Reading an antibody interface, one variant at a time

The target is a sigma factor-like helix-turn-helix DNA-binding protein from Metamycoplasmataceae.

Target sequence: MKNKNTSLELREEYIKVFQKYSHVLTQNQYQIFHLYYIEDLSLSEIANILATTRANVHDTLTKARNNLKPFLFIE

Starting antibody Fv, numbered sequentially along each chain: VH: QVQLVESGGGVVQPGGSLRLSCAASGFTFDWNGMHWVRQVPGKGLEWVAIIFSVSSITYYADSVQGRFTISRDNSKKTLFLRMNSLRAEDTAVYYCAKKEGSRSSLDYWGQGTLVTVSS VL: DIQMTQSPSTLSASVGDRVTITCRASQGNEDSLAWYQQKPGKAPKLLIYKASNLQSGVPSRFSGSGSGTEFTLTITSLQPEDFATYYCQQHSYIGTFGQGTKVEIK

Here is the predicted structure of the unmutated complex.
């Protein structure tokens, strides 16, 4: 089971690196990451908003995280 | 200090139009989605609309869909709600609100502006 | 749309009482539930976000719990300033509010 403090800390770090390094994301990755982390929407909500599937949202978000992962915790 | 200040409320006849404004300061305006929430005096809160910061995506409560338009002007740091075809049940205090950062909740609210729709 | 039902609608209590307010969602979803306090003539004030996280500056006598479709707000020693109306909000798809619970002095 994930530790609440660890999960919240990781979420905040992703938001921090997104603010600085979002240029490494495709437009679709940027949009989905922003809706999930900044707007704090669920995968299902994002899928409905963008007229796509939850699986596609999940896959795109995973790719976005992978593109940002090299920048986590460097500061 | 985050500040949200609503204006533009007033008395209007049924079928009329009104535009509310929400002046924002103390945060990066175009980073967050912005909300309108209303409250009939003496009654509960009713969410009205959101405009997301990405792709100008908007959503509305069923009760206002097709009549109200939420918009934002990022250069003026101002949120708007244009209300058309107003009805008596639209009489309420209208709040603008936002969530901060990674939180899922509306932690900043304006003072509200009263809209009265009466004959 | 998710419907949010609060109970009770009105609650009478004395200073020092333990008060519990319940919010039930019509559909289970993410734990993105918030609790707000509102006093007459004032904008709502956020108390709890994501079901159980206390907002900065909110006294520790407030707590939130629950997940899925059922959530609770608890005040463990009611103070005079806690007499107010409390709202839950599910921020899942559209920001739906419960109808409110008025906490009154007994």
């Amino acid at each position: 089971m994930k530790n609440k403090n660890t999960s919240l800390e990781l979420r905040e770090e992703y938001i921090k690196v997104f603010q600085k390094y979002s240029h490494v994301l495709t437009q679709n990755q940027y949009q989905i990451f922003h809706l999930y982390y900044i707007e704090d929407l669920s995968l299902s909500e994002i899928a409905n908003i963008l007229a796509t599937t939850r699986a596609n949202v999940h896959d795109t978000l995973t790719k976005a995280r992978n593109n940002l992962k090299p920048f986590l915790f460097i500061e | 200090q985050v500040q949200l200040v609503e204006s533009g409320g007033g008395v209007v006849q049924p079928g009329g139009s009104l535009r509310l404004s929400c002046a924002a300061s103390g945060f990066t305006f175009d980073w967050n989605g912005m909300h309108w929430v209303r409250q009939v005096p003496g009654k509960g809160l009713e969410w009205v609309a959101i405009i997301f910061s990405v792709s100008s995506i908007t959503y509305y409560a069923d009760s206002v869909q097709g009549r109200f338009t939420i918009s934002r002007d990022n250069s003026k740091k101002t949120l708007f709600l244009r209300m058309n075809s107003l009805r008596a049940e639209d009489t309420a205090v209208y709040y603008c609100a936002k969530k901060e950062g990674s939180r899922s909740s509306l932690d900043y609210w304006g003072q509200g502006t009263l809209v009265t729709v009466s004959s | 749309d998710i419907q949010m039902t609060q109970s009770p609608s009105t609650l009478s209590a004395s200073v020092g009482d333990r008060v519990t307010i319940t919010c039930r969602a019509s559909q289970g979803n993410e734990d993105s539930l918030a609790w707000y306090q509102q006093k007459p003539g004032k904008a709502p004030k956020l108390l709890i976000y994501k079901a159980s996280n206390l907002q900065s500056g909110v006294p520790s006598r407030f707590s939130g719990s629950g997940s899925g479709t059922e959530f609770t707000l608890t005040i463990t020693s009611l103070q005079p300033e806690d007499f107010a109306t409390y709202y839950c909000q599910q921020h899942s798809y559209i920001g739906t509010f419960g109808q409110g619970t008025k906490v009154e002095i007994k």

All structures and binding changes here are computed predictions, not measurements.

The first variant makes two replacements in CDR-H3: heavy Gly101 to Ile and Ser104 to Arg. The glycine only grazes the target's Tyr37 and Ile38, while the serine hydrogen-bonds to its Asp40. Predicted binding is improved, and this becomes the baseline. Ile101 rests against target Ile38, and Arg104 forms salt bridges with target Asp40 and Glu45. Added nonpolar contact and complementary charge could both contribute.

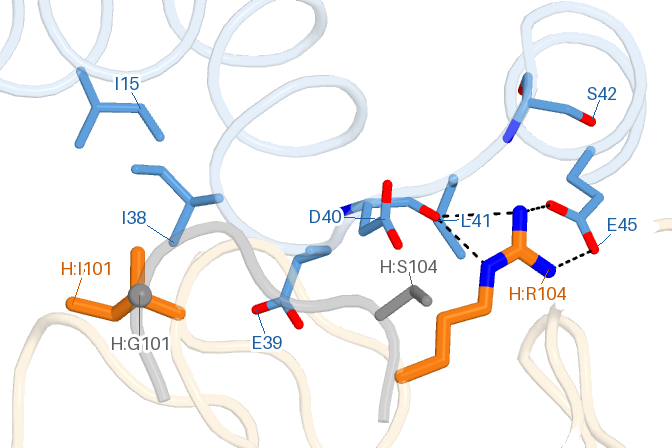
Heavy Gly101 to Ile and Ser104 to Arg near target Ile38, Asp40 and Glu45, with old side chains gray, new ones orange and target residues blue. Throughout, dashed lines are the polar contacts of just the one model drawn; the text goes by what most predictions agree on, which may be fewer bonds.

Next, heavy Ile101 to Gly changes the residue lying on target Ile38, alongside heavy Arg103 to Leu, at a position that brushes target residues 38 to 40. The variant ranks worse. Neither new residue makes much contact, and heavy Lys99 loses its salt bridge to target Glu39. Uncovering Ile38 is a plausible cost.

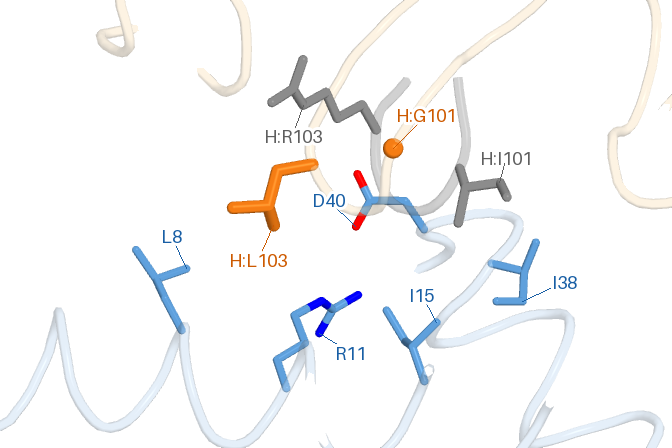
Heavy Ile101 to Gly and Arg103 to Leu, with target Arg11, Ile38 and Asp40.

Heavy Trp31 to Ile, in CDR-H1, is paired with heavy Lys99 to Arg, in CDR-H3. The tryptophan lies against the target's Phe18, Gln19 and Ile38, and the lysine engages its Glu39. This variant ranks better and becomes the baseline. Ile31 touches target Gln19 and makes a backbone hydrogen bond to His34, while Arg99 keeps the salt bridge and backbone bond to Glu39. A large ring at 31 appears dispensable, though either replacement could explain the gain.

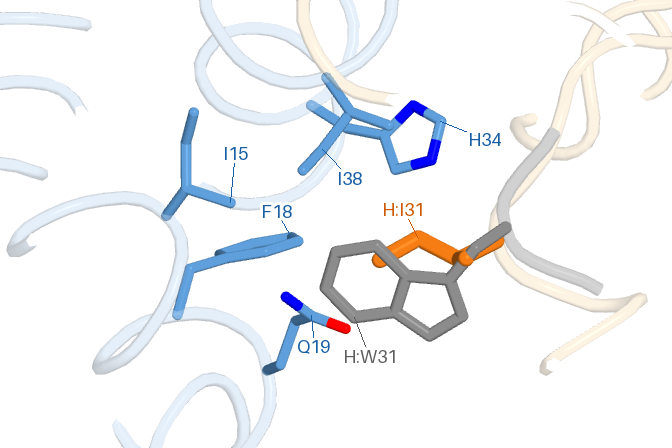
Heavy Trp31 to Ile, with target Phe18, Gln19, His34 and Ile38.

The following variant combines heavy Ile31 to Lys, heavy Arg104 to Tyr and light Tyr93 to Lys. Ile31 meets target Gln19 and His34, Arg104 meets Asp40, Leu41 and Glu45, and Tyr93, in CDR-L3, meets Glu45, Asn48 and Ile49. Predicted binding is sharply reduced, and no reliable complex emerges. Three contact sites change chemistry at once, so the damage cannot be assigned.

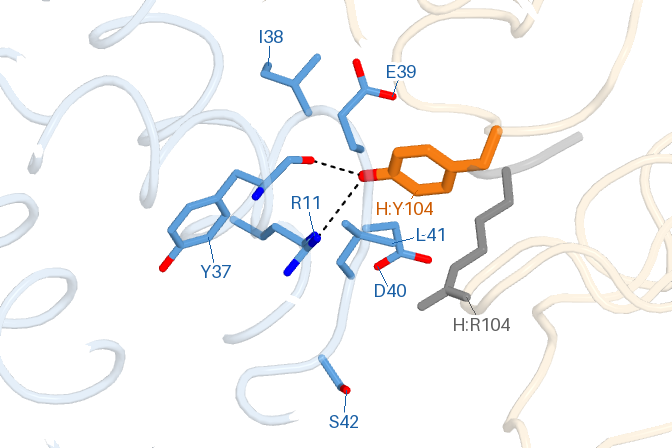
Heavy Arg104 to Tyr, with target Asp40, Leu41 and Ser42.

Heavy Ile101 to Gly now accompanies heavy Ser102 to Gly and light Asp31 to Ser. Ile101 covers target Ile38, Ser102 hydrogen-bonds to Arg11 and the Ile38 backbone, and Asp31, in CDR-L1, sits near the like-charged Glu45. The result ranks worse. Both glycines make only faint contact, and light Ser31 has no lasting partner. Any relief of repulsion seems outweighed by the looser hold on Ile38.

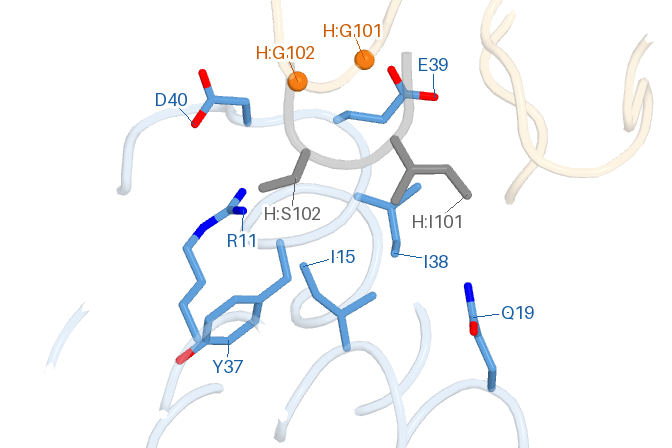
Heavy Ile101 to Gly and Ser102 to Gly, with target Arg11 and Ile38.

Heavy Glu100 to Asp shortens a CDR-H3 residue that skims target Ile38. With it comes light Tyr93 to Phe, at the ring that lies on target Glu45 and Ile49 and hydrogen-bonds to Asn48. This pair ranks far worse. Phe93 still meets the target but lacks the hydroxyl for that bond, Asp100 has no steady contact, and the antibody shifts. The hydroxyl may help set the orientation, although Asp100 could instead disturb its loop.

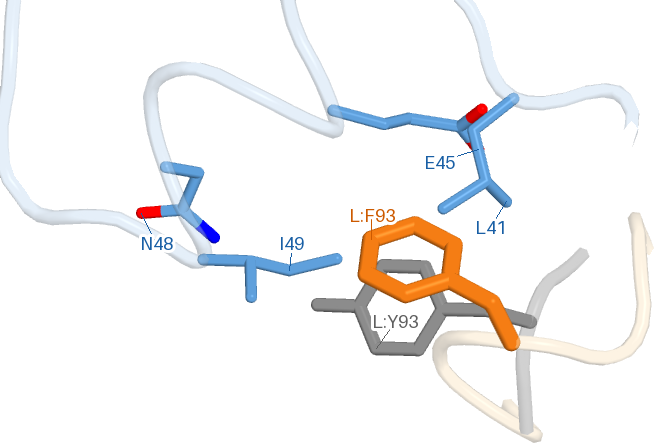
Light Tyr93 to Phe, with target Glu45, Asn48 and Ile49.

Heavy Ser53 to His, in CDR-H2, joins heavy Arg99 to Tyr. The serine hydrogen-bonds to the target's His34, and the arginine pairs with its Glu39. Predicted binding drops steeply, with no dependable placement of the antibody. Tyrosine cannot supply a salt bridge, and histidine may crowd position 53, but both explanations are conjecture.

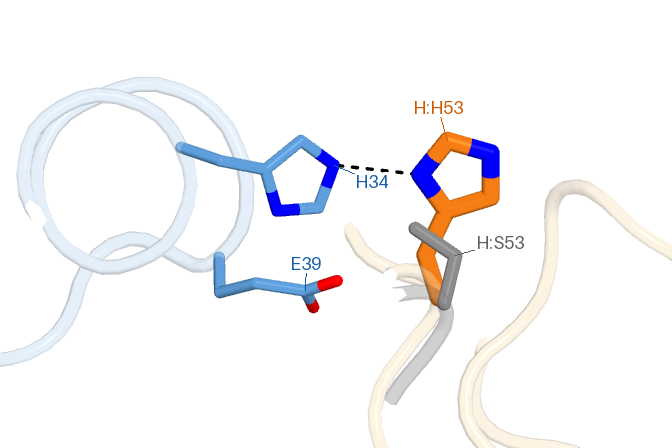
Heavy Ser53 to His, with target His34 and Glu39.

Another variant carries heavy Ser53 to Ala, heavy Ser102 to Gly and light His91 to Gly. Ser53 bonds to target His34 and Ser102 to Arg11 and Ile38, while His91, in CDR-L3, has no persistent contact. Predicted binding is improved, and all three enter the baseline. Ala53 only brushes the target, Gly91 stays clear, and Gly102 keeps the backbone bond to Ile38, this time with Ile101 beside it. The contacts do not explain the gain, but both serine hydroxyls appear expendable.

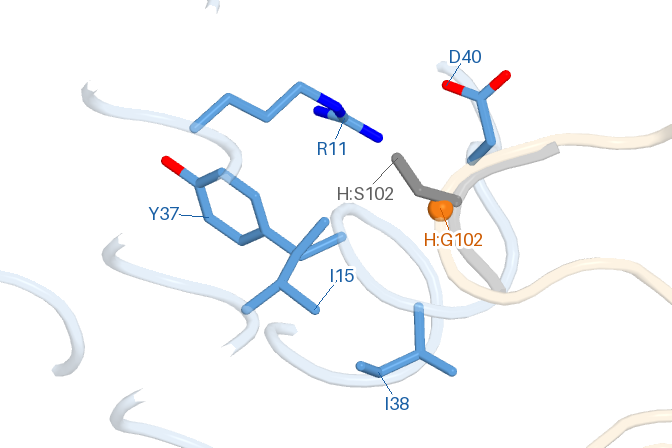
Heavy Ser102 to Gly, with target Arg11 and Ile38.

Within CDR-H3 come heavy Arg99 to Lys, Ile101 to Tyr and Gly102 to Phe. The arginine holds target Glu39, and the other two hold Ile38. The variant ranks worse. The antibody moves, Lys99 loses touch, and the rings reach toward the target's Ser7, Leu8, Arg11 and Asp40. Since lysine engaged Glu39 earlier, the bulky rings are the likelier cause.

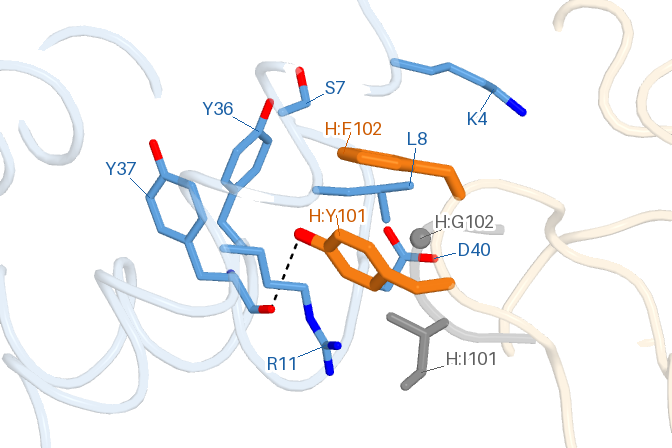
Heavy Ile101 to Tyr and Gly102 to Phe near target Ser7, Leu8 and Arg11, with the old binder overlaid on the new pose.

Heavy Thr28 to Asn, in CDR-H1, is tried with heavy Arg103 to Ile and Leu106 to Ile, in CDR-H3. Of the old residues only Arg103 reaches the target, lightly, at residues 38 to 40. Predicted binding is greatly reduced. The new side chains make almost no contact, yet the pose changes and heavy Ile31 and Gly33 lose their hydrogen bonds. Altered loop shape is one possible reason.

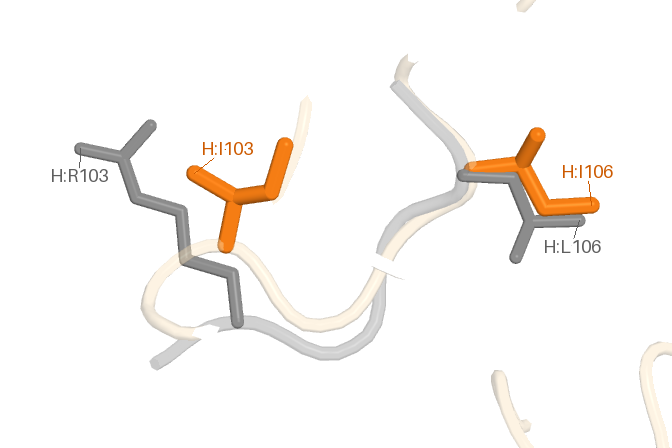
Heavy Arg103 to Ile and Leu106 to Ile, with the old binder overlaid on the new pose and no target residue near enough to draw.

Heavy Arg99 to Ser and Arg104 to Lys alter the salt-bridge partners of target Glu39 and Glu45, respectively. This variant ranks below the baseline. Lys104 preserves the arginine's interactions, whereas Ser99 scarcely reaches Glu39. That points toward the lost length and charge at 99.

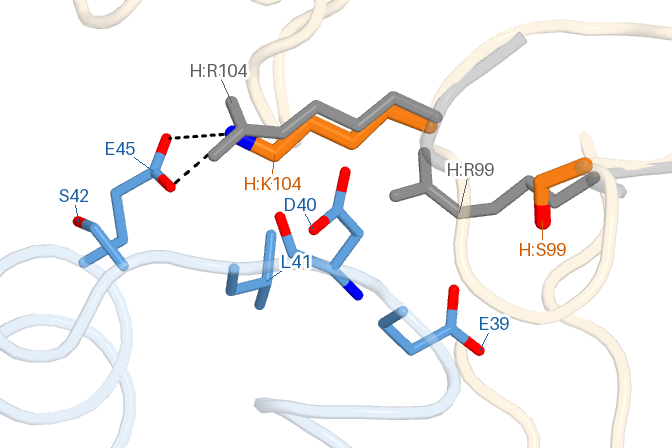
Heavy Arg99 to Ser and Arg104 to Lys, with target Glu39, Asp40 and Glu45.

Heavy Asn32 to Leu and Gly33 to Gln, in CDR-H1, come with heavy Val54 to Ile, in CDR-H2. Asn32 grazes target Glu39, Gly33 bonds to it through the backbone, and Val54 nestles among Tyr30, Gln31, His34 and Leu35. The combination ranks far worse. Gln33 hydrogen-bonds to Glu39, but the antibody shifts, Leu32 makes no steady contact, and Ile54 keeps only His34 of the valine's partners. Extra bulk probably spoils a close fit.

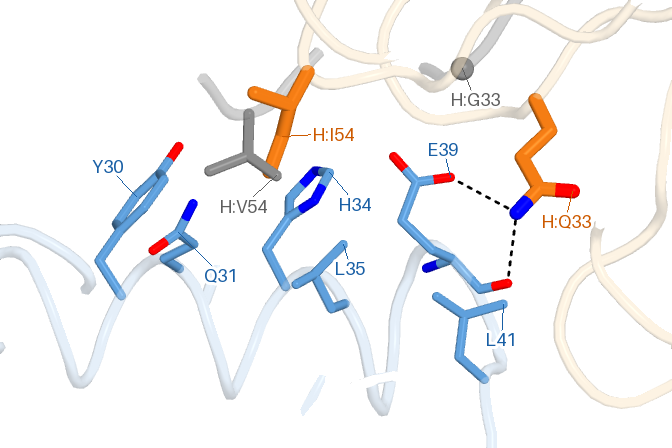
Heavy Gly33 to Gln and Val54 to Ile, with target Tyr30, His34, Leu35 and Glu39.

Heavy Gly33 to Arg is combined with heavy Tyr59 to Leu and light Ser92 to Arg. Gly33 bonds to target Glu39, Tyr59 in CDR-H2 leans on Ile49, and Ser92 in CDR-L3 brushes Glu45. Predicted binding falls substantially. Arg33 and Arg92 form salt bridges with Glu39 and Glu45, but heavy Arg99 loses its own, Gly102 loses its backbone bond, and Leu59 misses Ile49. The added charges seem to compete with established contacts.

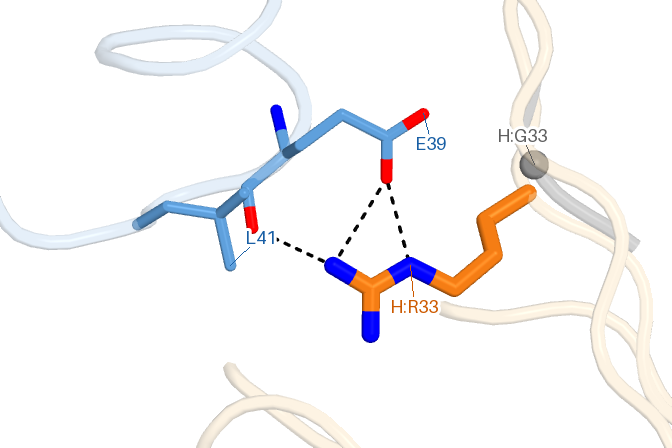
Heavy Gly33 to Arg, with target Glu39 and Leu41.

Heavy Gly33 to Asn, Ile101 to Phe and Arg104 to Ser change the residues facing target Glu39, Ile38 and the Asp40 and Glu45 pair, respectively. The variant ranks far worse and yields no trustworthy pose. Crowding at 33 would fit the other replacements there, though the ring at 101 or the missing charge could also be responsible.

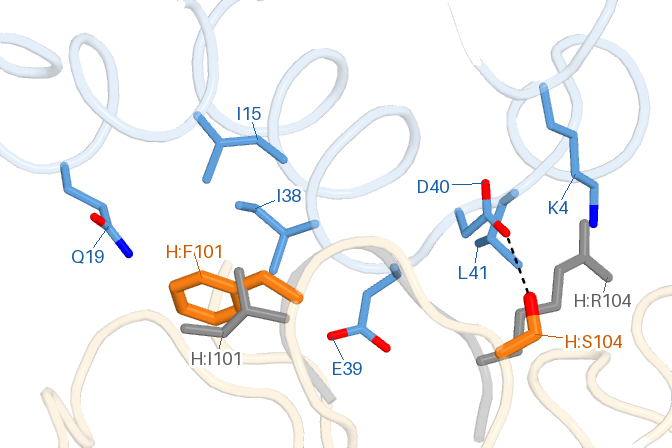
Heavy Ile101 to Phe and Arg104 to Ser, with target Ile38, Glu39 and Asp40.

Heavy Ile101 to Gly appears with heavy Arg103 to Lys and light Asn29 to Ser. Ile101 sits on target Ile38, Arg103 touches lightly nearby, and Asn29, in CDR-L1, has no stable contact. Predicted binding is reduced. The antibody repositions, Gly101 leaves Ile38, and Lys103 makes a backbone bond to target Asp40. Every return to glycine at 101 has fared worse, suggesting that the isoleucine anchors this loop.

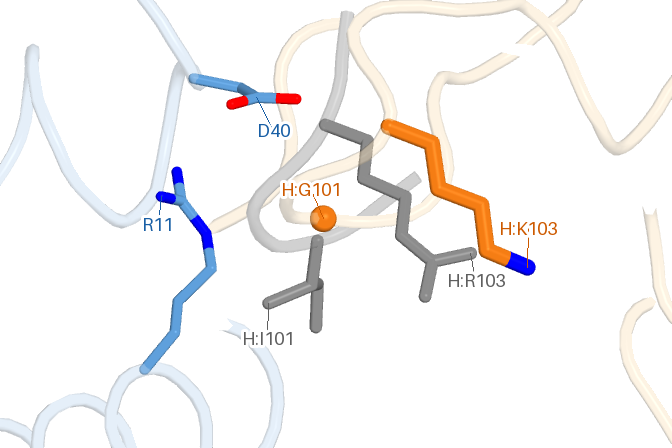
Heavy Ile101 to Gly and Arg103 to Lys near target Arg11 and Asp40, with the old binder overlaid on the new pose.

Heavy Ser55 to Leu, in CDR-H2, accompanies heavy Arg99 to Asn. The serine hydrogen-bonds to target Gln31, and the arginine pairs with Glu39. The baseline outranks this variant. Leu55 touches Gln31 without bonding, and Asn99 offers Glu39 only a neutral hydrogen bond. Either weakened polar interaction could account for the decline.

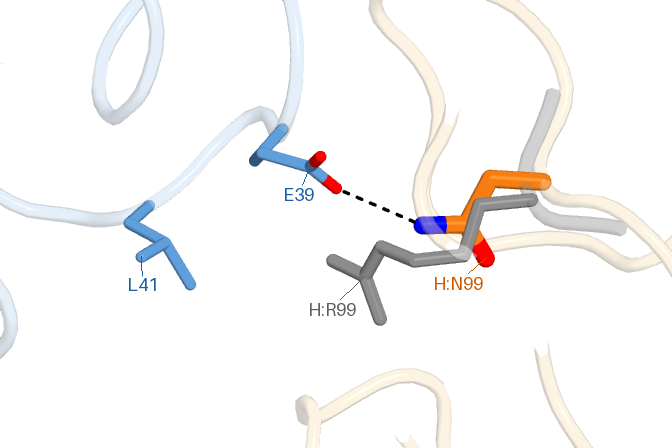
Heavy Arg99 to Asn, with target Glu39 and Leu41.

The best design overall carries heavy Ile31, Ala53, Arg99, Ile101, Gly102 and Arg104, plus light Gly91. It ranks far better than the start, with a moderately confident predicted interface.

Final sequence: VH: QVQLVESGGGVVQPGGSLRLSCAASGFTFDINGMHWVRQVPGKGLEWVAIIFAVSSITYYADSVQGRFTISRDNSKKTLFLRMNSLRAEDTAVYYCAKREIGRRSLDYWGQGTLVTVSS VL: DIQMTQSPSTLSASVGDRVTITCRASQGNEDSLAWYQQKPGKAPKLLIYKASNLQSGVPSRFSGSGSGTEFTLTITSLQPEDFATYYCQQGSYIGTFGQGTKVEIK

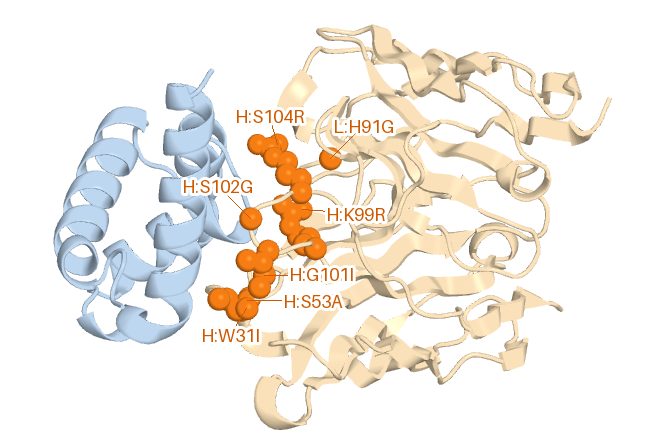
The final complex, with the target pale blue, the binder pale orange and side chains that differ from the start as orange spheres.

The predictions favor a binder centered on the target's Ile38, Glu39 and Asp40, where a helix gives way to a loop. Ile38 suits a branched nonpolar side chain at heavy 101 and a backbone bond from 102. The acidic residues favor long positive partners: heavy Arg99 for Glu39, light Lys50 for Asp40 and heavy Arg104 for Glu45. Around them, heavy Ile31, Phe52 and Val54 supply nonpolar contact, heavy Ser55 bonds to target Gln31, and heavy Ile57, heavy Tyr59 and light Tyr93 cover target Ile49, the last also bonding to Asn48.

The predictions disfavor enlarging heavy Gly33, putting glycine or a ring at heavy 101, neutralizing heavy 99 or 104, and adding arginines that compete for occupied acids. Because replacements always came in groups, these preferences are inferences, firmest where several variants agree.